Designing a minibinder against a Uma2 family endonuclease

A tryptophan sits among nonpolar side chains at this site on a Uma2 family endonuclease from Aphanizomenonaceae, near a strand that a binder can pair with. All structures and binding effects described here come from computation rather than experiment.

Target sequence: MPFYAIYEVEKSSVEVYHLVDGKYEKMPANERGHFPIPPMGVELGIQQDTEIPCLRWWTRDGEMLLTGNERADEQQRRADEQQQRADQERQQKEKLAAYLKSIGVNPDEIP

Starting binder, 81 residues: QDELEEFIKYLRRFKKLFKKKGLPIEFQDVLLPSGNYILEWIGYSRDPNDPNSYRQYVFFWYVEKNTLDEYLKFAKEILAQ

Here is the predicted structure of the unmutated complex.
């Protein structure tokens, strides 16, 4: 267990500790206010733009990483949007076909 | 191998401590750009210096994708008990 963090939720403060020669030493934050974790190539930091700030992982470019649950939720959302678009396209085609039929045109004869 | 055994012992110790206090524990994974993972668990307790504040203890472990399923299997078993 080379690293751990203590996050004080109401204070929005975080301390990160690193195991060095059998003793945990407190790590300094960088200029972004994040804690780089060198073996992992990412940073630990507080997400400030939410109603309740929470502790997240960030790339060195400042992009927030998603949890497994969040990745699953995003995949479900994309699937729902794809289904909605397919339903809308089907309904539009059905409306056109019904209109053409109502004016005496066989919709199957239109390319 | 020794890393997995250490992970298991540490997670059991902290689960026992938090369960004794009736405090919740969360477990989650984070996919890194390298394709490897961070496994983390979050223990909640009251701030000992401020009884009206909550404190999260976040412990995290770097895990290569080749071994991820083994770590997840044990973590799920330990946290479900």
């Amino acid at each position: 267990m080379p690293f751990y963090a203590i996050y004080e939720v109401e204070k929005s403060s975080v301390e990160v500790y690193h195991l060095v020669d059998g003793k945990y030493e407190k790590m300094p934050a960088n200029e972004r206010g994040h804690f780089p974790i060198p073996p992992m190539g990412v940073e630990l930091g507080i997400q400030q733009d939410t109603e309740i700030p929470c502790l997240r992982w960030w790339t060195r470019d400042g992009e927030m990483l998603l949890t497994g649950n969040e990745r699953a939720d995003e995949q479900q959302r994309r699937a729902d949007e794809q289904q909605q678009r397919a339903d809308q396209e089907r309904q539009q085609k059905e409306k056109l076909a019904a209109y053409l039929k109502s004016i005496g045109v066989n919709p199957d004869e239109i390319p | 191998q020794d890393e997995l055994e250490e992970f298991i012992k540490y997670l059991r110790r902290f689960k026992k401590l938090f369960k004794k206090k009736g405090l919740p524990i969360e477990f989650q994974d984070v996919l890194l750009p390298s394709g490897n993972y961070i496994l983390e668990w979050i223990g909640y307790s009251r701030d000992p210096n401020d009884p009206n504040s909550y404190r999260q203890y976040v412990f995290f472990w770097y895990v290569e994708k080749n071994t991820l399923d083994e770590y997840l299997k044990f973590a799920k078993e330990i946290l479900a008990q």

The binder's third strand pairs with the target's backbone at A5, Y7 and V9, while all three of its strands reach the tryptophan, target W57. Each mutant is made from and compared with the reference, the best design so far. Below, residues belong to the binder unless marked as the target's.

1. Problem: L31 rests on target R71, Y54 hydrogen-bonds with target V9 and E10, F59 touches target M1 and Y4, and F60 sits among target F3, Y4, I37, M40, L44 and W57. What does L31Q/Y54W/F59R/F60Y do? Solution: Predicted affinity is about the same, and the starting design remains the reference. W54 keeps the backbone bonds, Q31 only grazes target R71, and R59 loses target M1. Y60 trades target I37 and M40 for M1. The substitutions may each be mild, or may offset one another.

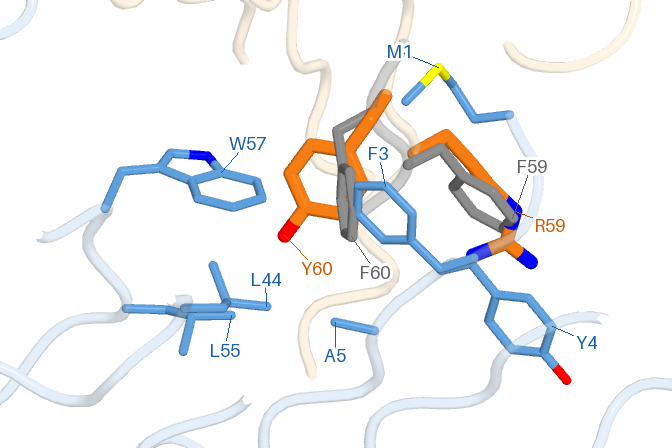
F60Y and F59R, with old side chains in gray, new ones in orange, and target residues including F3, Y4 and W57 in blue. These views use one predicted model apiece and draw its polar contacts as dashes; the text counts only contacts that most of the models share.

2. Problem: L31 lies against target R71, which Y37 just brushes. On the third strand, R55 forms a salt bridge with target E8, and Q56 contacts target Y7 and V9. How does L31N/Y37F/R55P/Q56E fare? Solution: It gives a predicted loss and is dropped. The salt bridge disappears, E56 loses target V9, and packing on target R71 fades. Proline lacks arginine's charge and generally suits strands poorly, so R55P is a plausible cause, though it is not isolated.

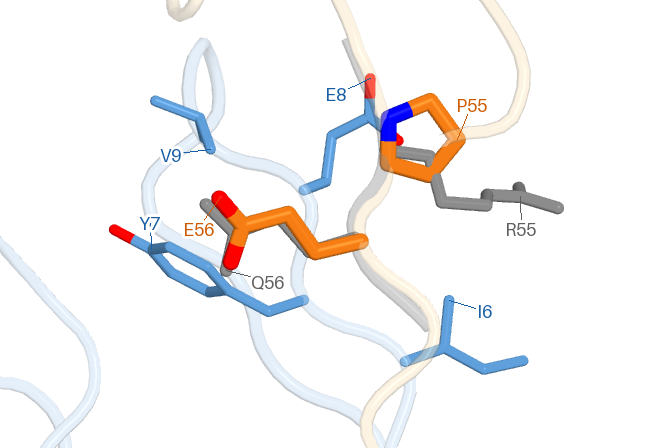
Q56E and R55P beside target I6, Y7, E8 and V9.

3. Problem: In the strands, L32 touches target V42, I38 meets target M40 and W57, and Q56 lies on target Y7 and V9. Loop residue D47 has no lasting target contact. What follows from L32V/I38V/D47M/Q56R? Solution: Predicted affinity hardly moves, so the reference stands. Both valines and R56 keep the old partners, suggesting some freedom of side chain here. Elsewhere, contacts form with target F3, Y4 and A5, while Y54 loses its backbone pairing with target V9.

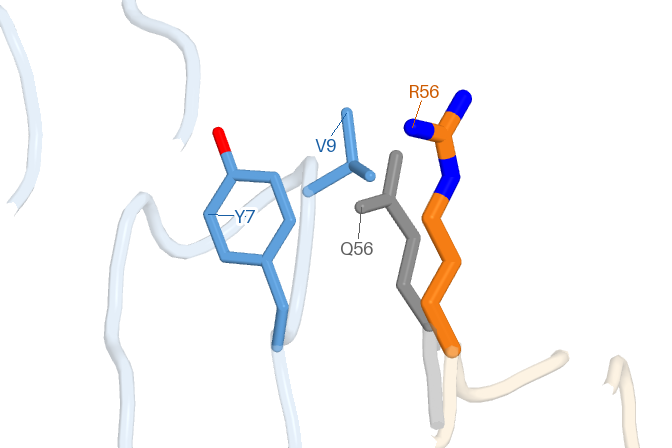
Q56R with target Y7 and V9.

4. Problem: W61, on the third strand, leans on target M1. Does W61E change anything? Solution: There is no clear predicted gain or loss, and W61 stays. The glutamate only skims target M1 and M40, so the ring's contact with the end of the target chain probably contributes little.

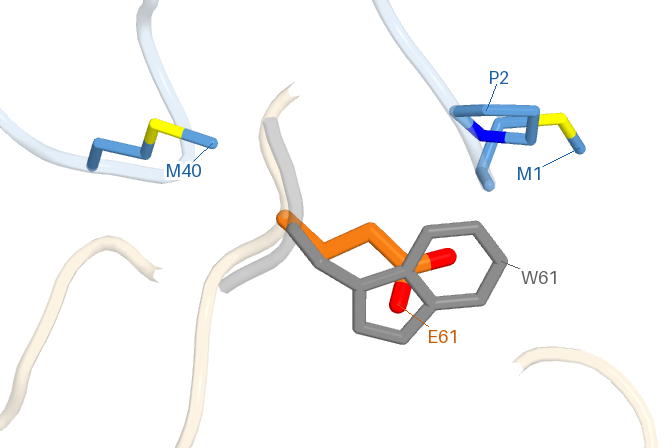
W61E near target M1, P2 and M40.

5. Problem: Y54 makes backbone hydrogen bonds with target V9 and E10, while F74, in the second helix, has no regular target partner. What is the effect of Y54R/F74R? Solution: Predicted affinity is higher, and this mutant becomes the reference. R54 keeps the pairing with target V9 and now packs against it too, though the bond to target E10 is lost. E40 also settles against target W57. Arginine may suit this acidic stretch of the target, but F74R could share the credit.

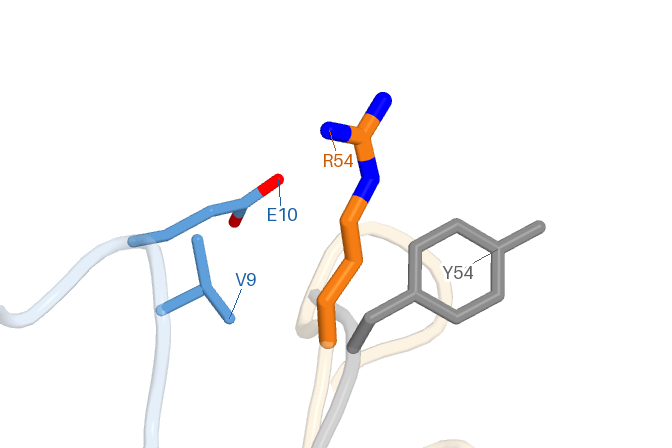
Y54R with target V9 and E10.

6. Problem: R55 lies against target I6 and E8, forming a salt bridge with the latter, and Q56 contacts target Y7 and V9. What happens with R55E/Q56H? Solution: The predicted loss is large, and the reference is kept. H56 preserves the glutamine's contacts, but E55 puts a negative charge beside target E8, and R54 stops packing on target V9. Turning attraction into repulsion is the likeliest cause.

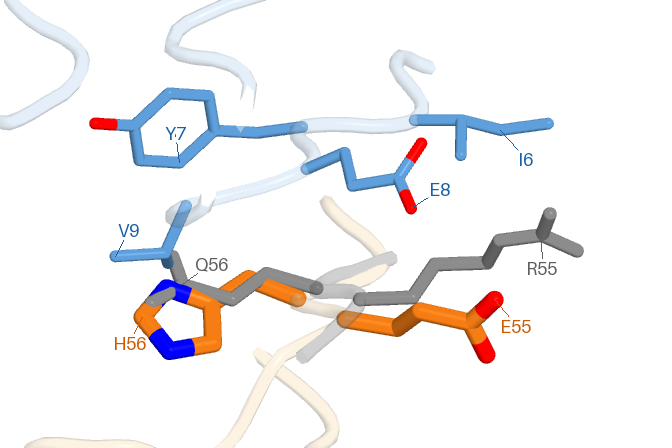
Q56H and R55E alongside target I6, Y7, E8 and V9.

7. Problem: S53, in the loop before the third strand, hydrogen-bonds to target E8. E64, in the loop after it, makes no stable target contact. How does S53R/E64P compare? Solution: Predicted affinity is essentially unchanged, and the pair is not adopted. R53 gives up the bond and lies against target K11, close to a like charge, while R54 gains packing and a backbone hydrogen bond with target E10. These effects may balance, or the proline may have an influence of its own.

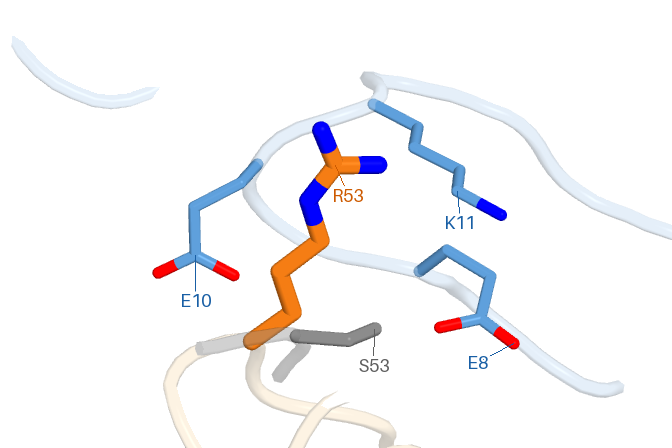
S53R with target E8, E10 and K11.

8. Problem: The reference still has S53 bonded to target E8. What does S53R do alone? Solution: A predicted gain makes this the new reference. Again R53 meets target K11 and R54 engages target E10, which apparently outweighs the nearby like charge. The comparison suggests that E64P masked the benefit in the previous mutant, although the contacts do not show how.

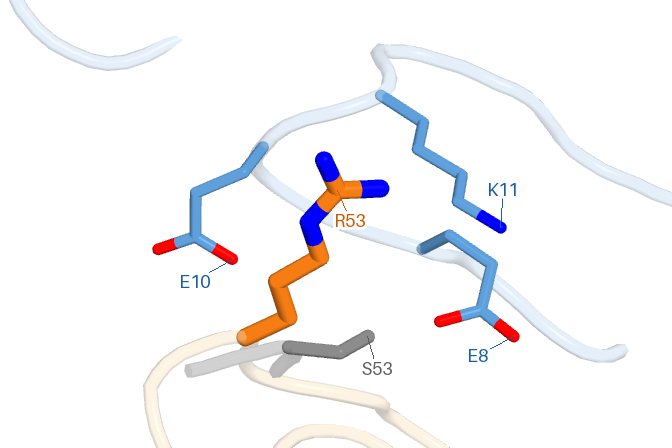
S53R beside target E8, E10 and K11.

9. Problem: F60, on the third strand, nestles among target F3, Y4, I37, M40, L44 and W57, and in this reference also pairs with the backbone of target F3. What comes of F60L? Solution: Predicted affinity is much lower, so F60 stays. Leucine reaches only target F3 and W57, and the backbone bond is gone. Being nonpolar is evidently not enough: this pocket seems to need the size and flat face of an aromatic ring.

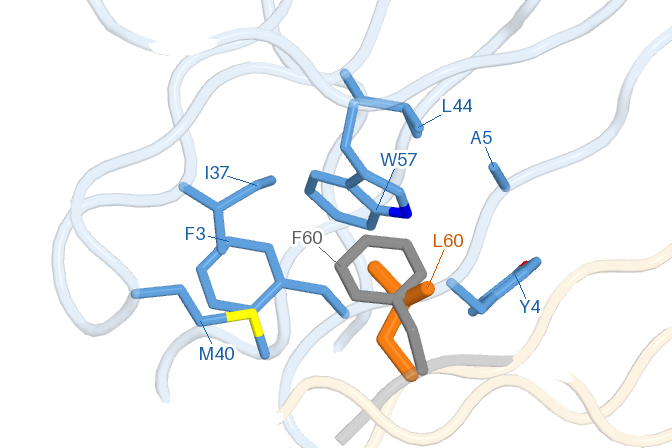
F60L among target F3, Y4, I37, M40, L44 and W57.

10. Problem: E40, on the second strand, rests against target W57 and hydrogen-bonds to it. How does E40S turn out? Solution: The result is a predicted loss, and E40 is retained. Serine scarcely reaches the tryptophan, and R54 loses its packing on target V9 and its backbone bond to target E10. Glutamate probably has the length to accept a hydrogen bond from the indole NH, which serine lacks.

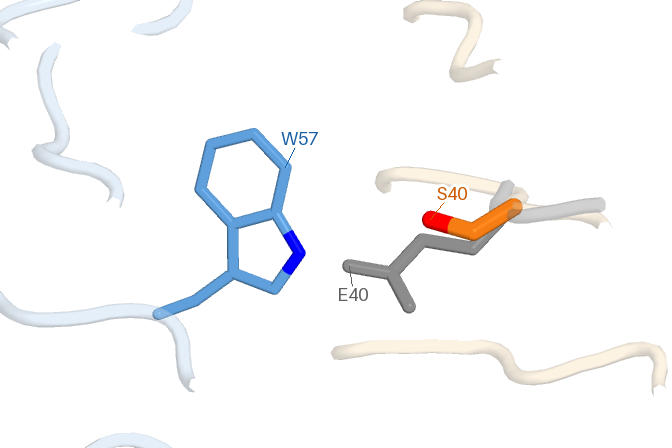
E40S with target W57.

11. Problem: Y62, on the third strand, touches target M40. K15 in the first helix and loop residues G22 and E64 have no persistent target contacts. What does K15V/G22R/Y62L/E64P bring? Solution: Predicted affinity is higher, and all four substitutions pass into the reference. L62 still lies on target M40, a reasonable nonpolar match, and the others remain off the interface. The contacts do not explain the gain, and no single substitution can claim it.

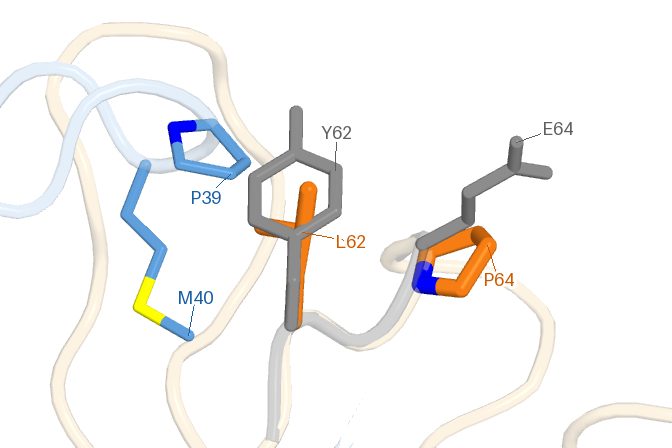
Y62L and E64P, shown with target P39 and M40.

12. Problem: R54 now packs and hydrogen-bonds with target V9 and E10, and forms a salt bridge with the latter. F27, on the first strand, has no firm target contact. Where does F27L/R54Y lead? Solution: It leads to lower predicted affinity and is discarded. Y54 retains only the backbone pairing with target V9, and L27 makes no new contact. Together with mutant 5, this points to arginine's reach and charge as useful here, though neither mutant changes position 54 alone.

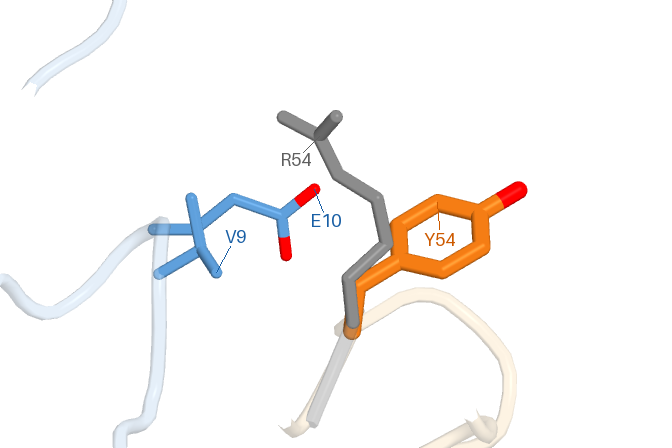
R54Y beside target V9 and E10.

13. Problem: On the first strand, D29 bonds to the backbone of target G68 and forms a salt bridge with target R71, which L31 also touches. R54 engages target V9 and E10, and F60 occupies the nonpolar pocket. How does D29W/L31W/R54L/F60Y do? Solution: A large predicted loss leaves the reference in place. W29 loses the aspartate's contacts, Q28 leaves target T67, and L54 loses target E10, although W31 still meets target R71. Y60 exchanges target I37 and M40 for A5. Since F60Y was tolerated within mutant 1, the lost polar contacts at 29 and 54 are the stronger suspects.

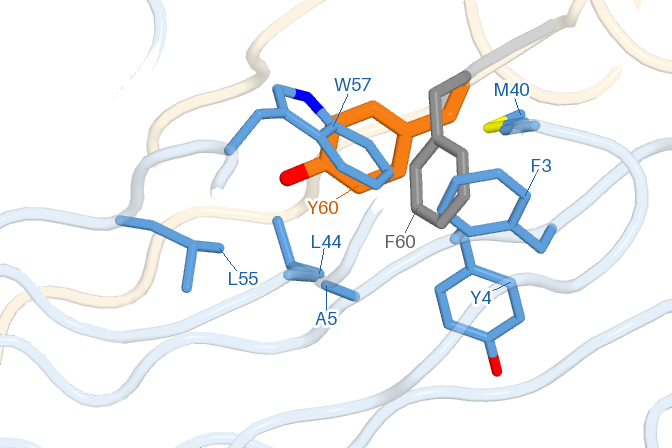
F60Y among target F3, Y4, A5, M40, L44 and W57.

14. Problem: Y10, in the first helix, rests on target P2, while Y44, on the second strand, has no consistent target partner. What results from Y10H/Y44F? Solution: Predicted affinity stays about level, and neither substitution is kept. H10 still touches target P2 and F44 adds no contact, so a smaller ring seems adequate against this proline.

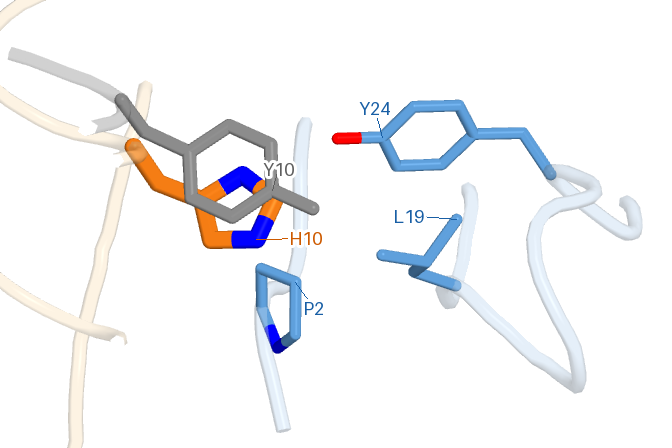
Y10H with target P2, L19 and Y24.

15. Problem: K21, in the first helix, makes no sustained contact with the target. Does K21L matter? Solution: The prediction shows little change in affinity, and K21 remains. Leucine likewise stays off the interface. F60 loses its backbone bond with target F3, hinting that this bond matters less than the ring's packing.

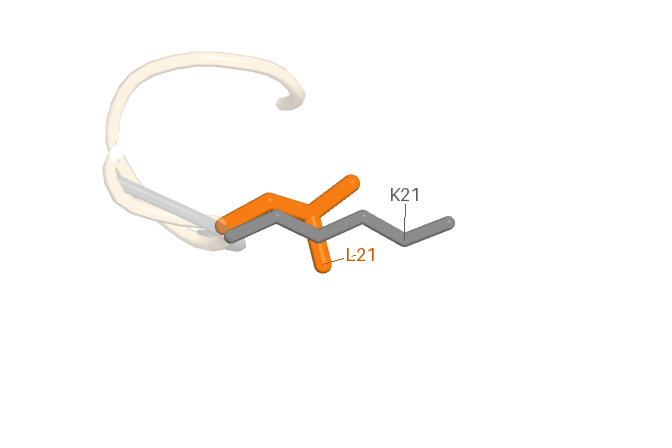
K21L, with no target residue near enough to be drawn.

16. Problem: E6, in the first helix, lightly brushes target M1 and P2, and loop residue T67 has no settled target contact. What is the outcome of E6Q/T67E? Solution: Predicted affinity is much as before, so the reference holds. Q6 grazes only target M1, and E67 finds no partner, as might be expected of peripheral positions.

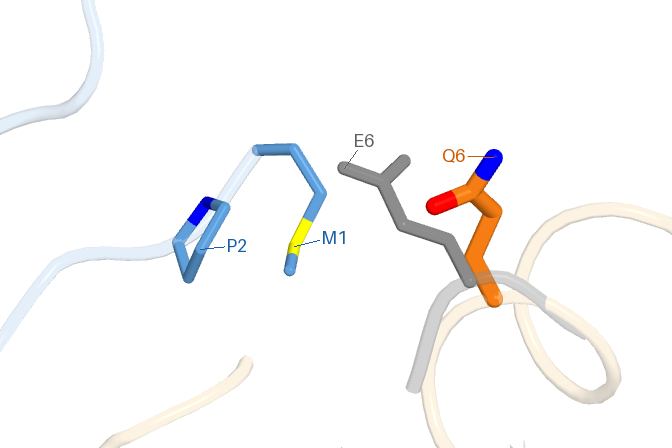
E6Q near target M1 and P2.

The best design is mutant 11, which carries K15V/G22R/S53R/Y54R/Y62L/E64P/F74R and has much higher predicted affinity than the start.

Final sequence: QDELEEFIKYLRRFVKLFKKKRLPIEFQDVLLPSGNYILEWIGYSRDPNDPNRRRQYVFFWLVPKNTLDEYLKRAKEILAQ

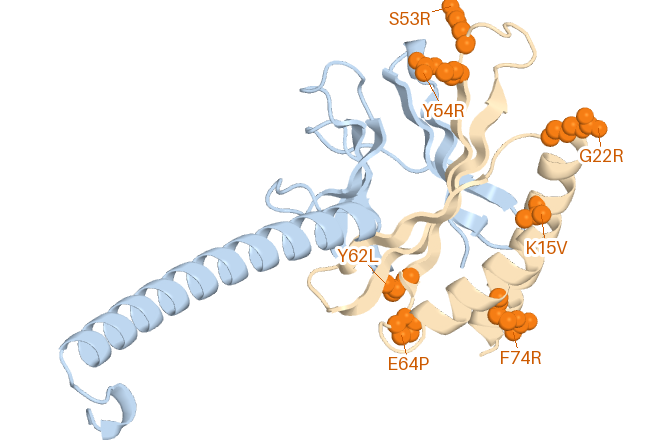
The whole final complex, with the target in pale blue, the binder in pale orange, and side chains that differ from the start as orange spheres.

Against this target, the predictions favor a binder strand that pairs with the target's backbone from F3 to V9 and sets phenylalanine at position 60 into the pocket formed by target F3, Y4, I37, M40, L44 and W57. Nearby, they favor glutamate at 40 to hydrogen-bond with target W57. Nonpolar side chains at 30, 32, 38 and 62 cover the surrounding surface, with some apparent latitude in size at the last three.

At the other end of the paired strand, the predictions favor arginines: R53 against target K11, R54 with target V9 and E10, and R55 with target E8. Keeping D29 against target G68 and R71 also appears useful. The evidence at 40, 53 and 60 comes from single substitutions, whereas that at 29, 54 and 55 is inferred from combined ones. Positions 10, 56 and 61 look more permissive.

The changes to avoid, judging by predicted affinity, are leucine at 60, a short side chain at 40, and probably an acid or proline at 55 or an uncharged replacement for the salt-bridging residues at 29 and 54.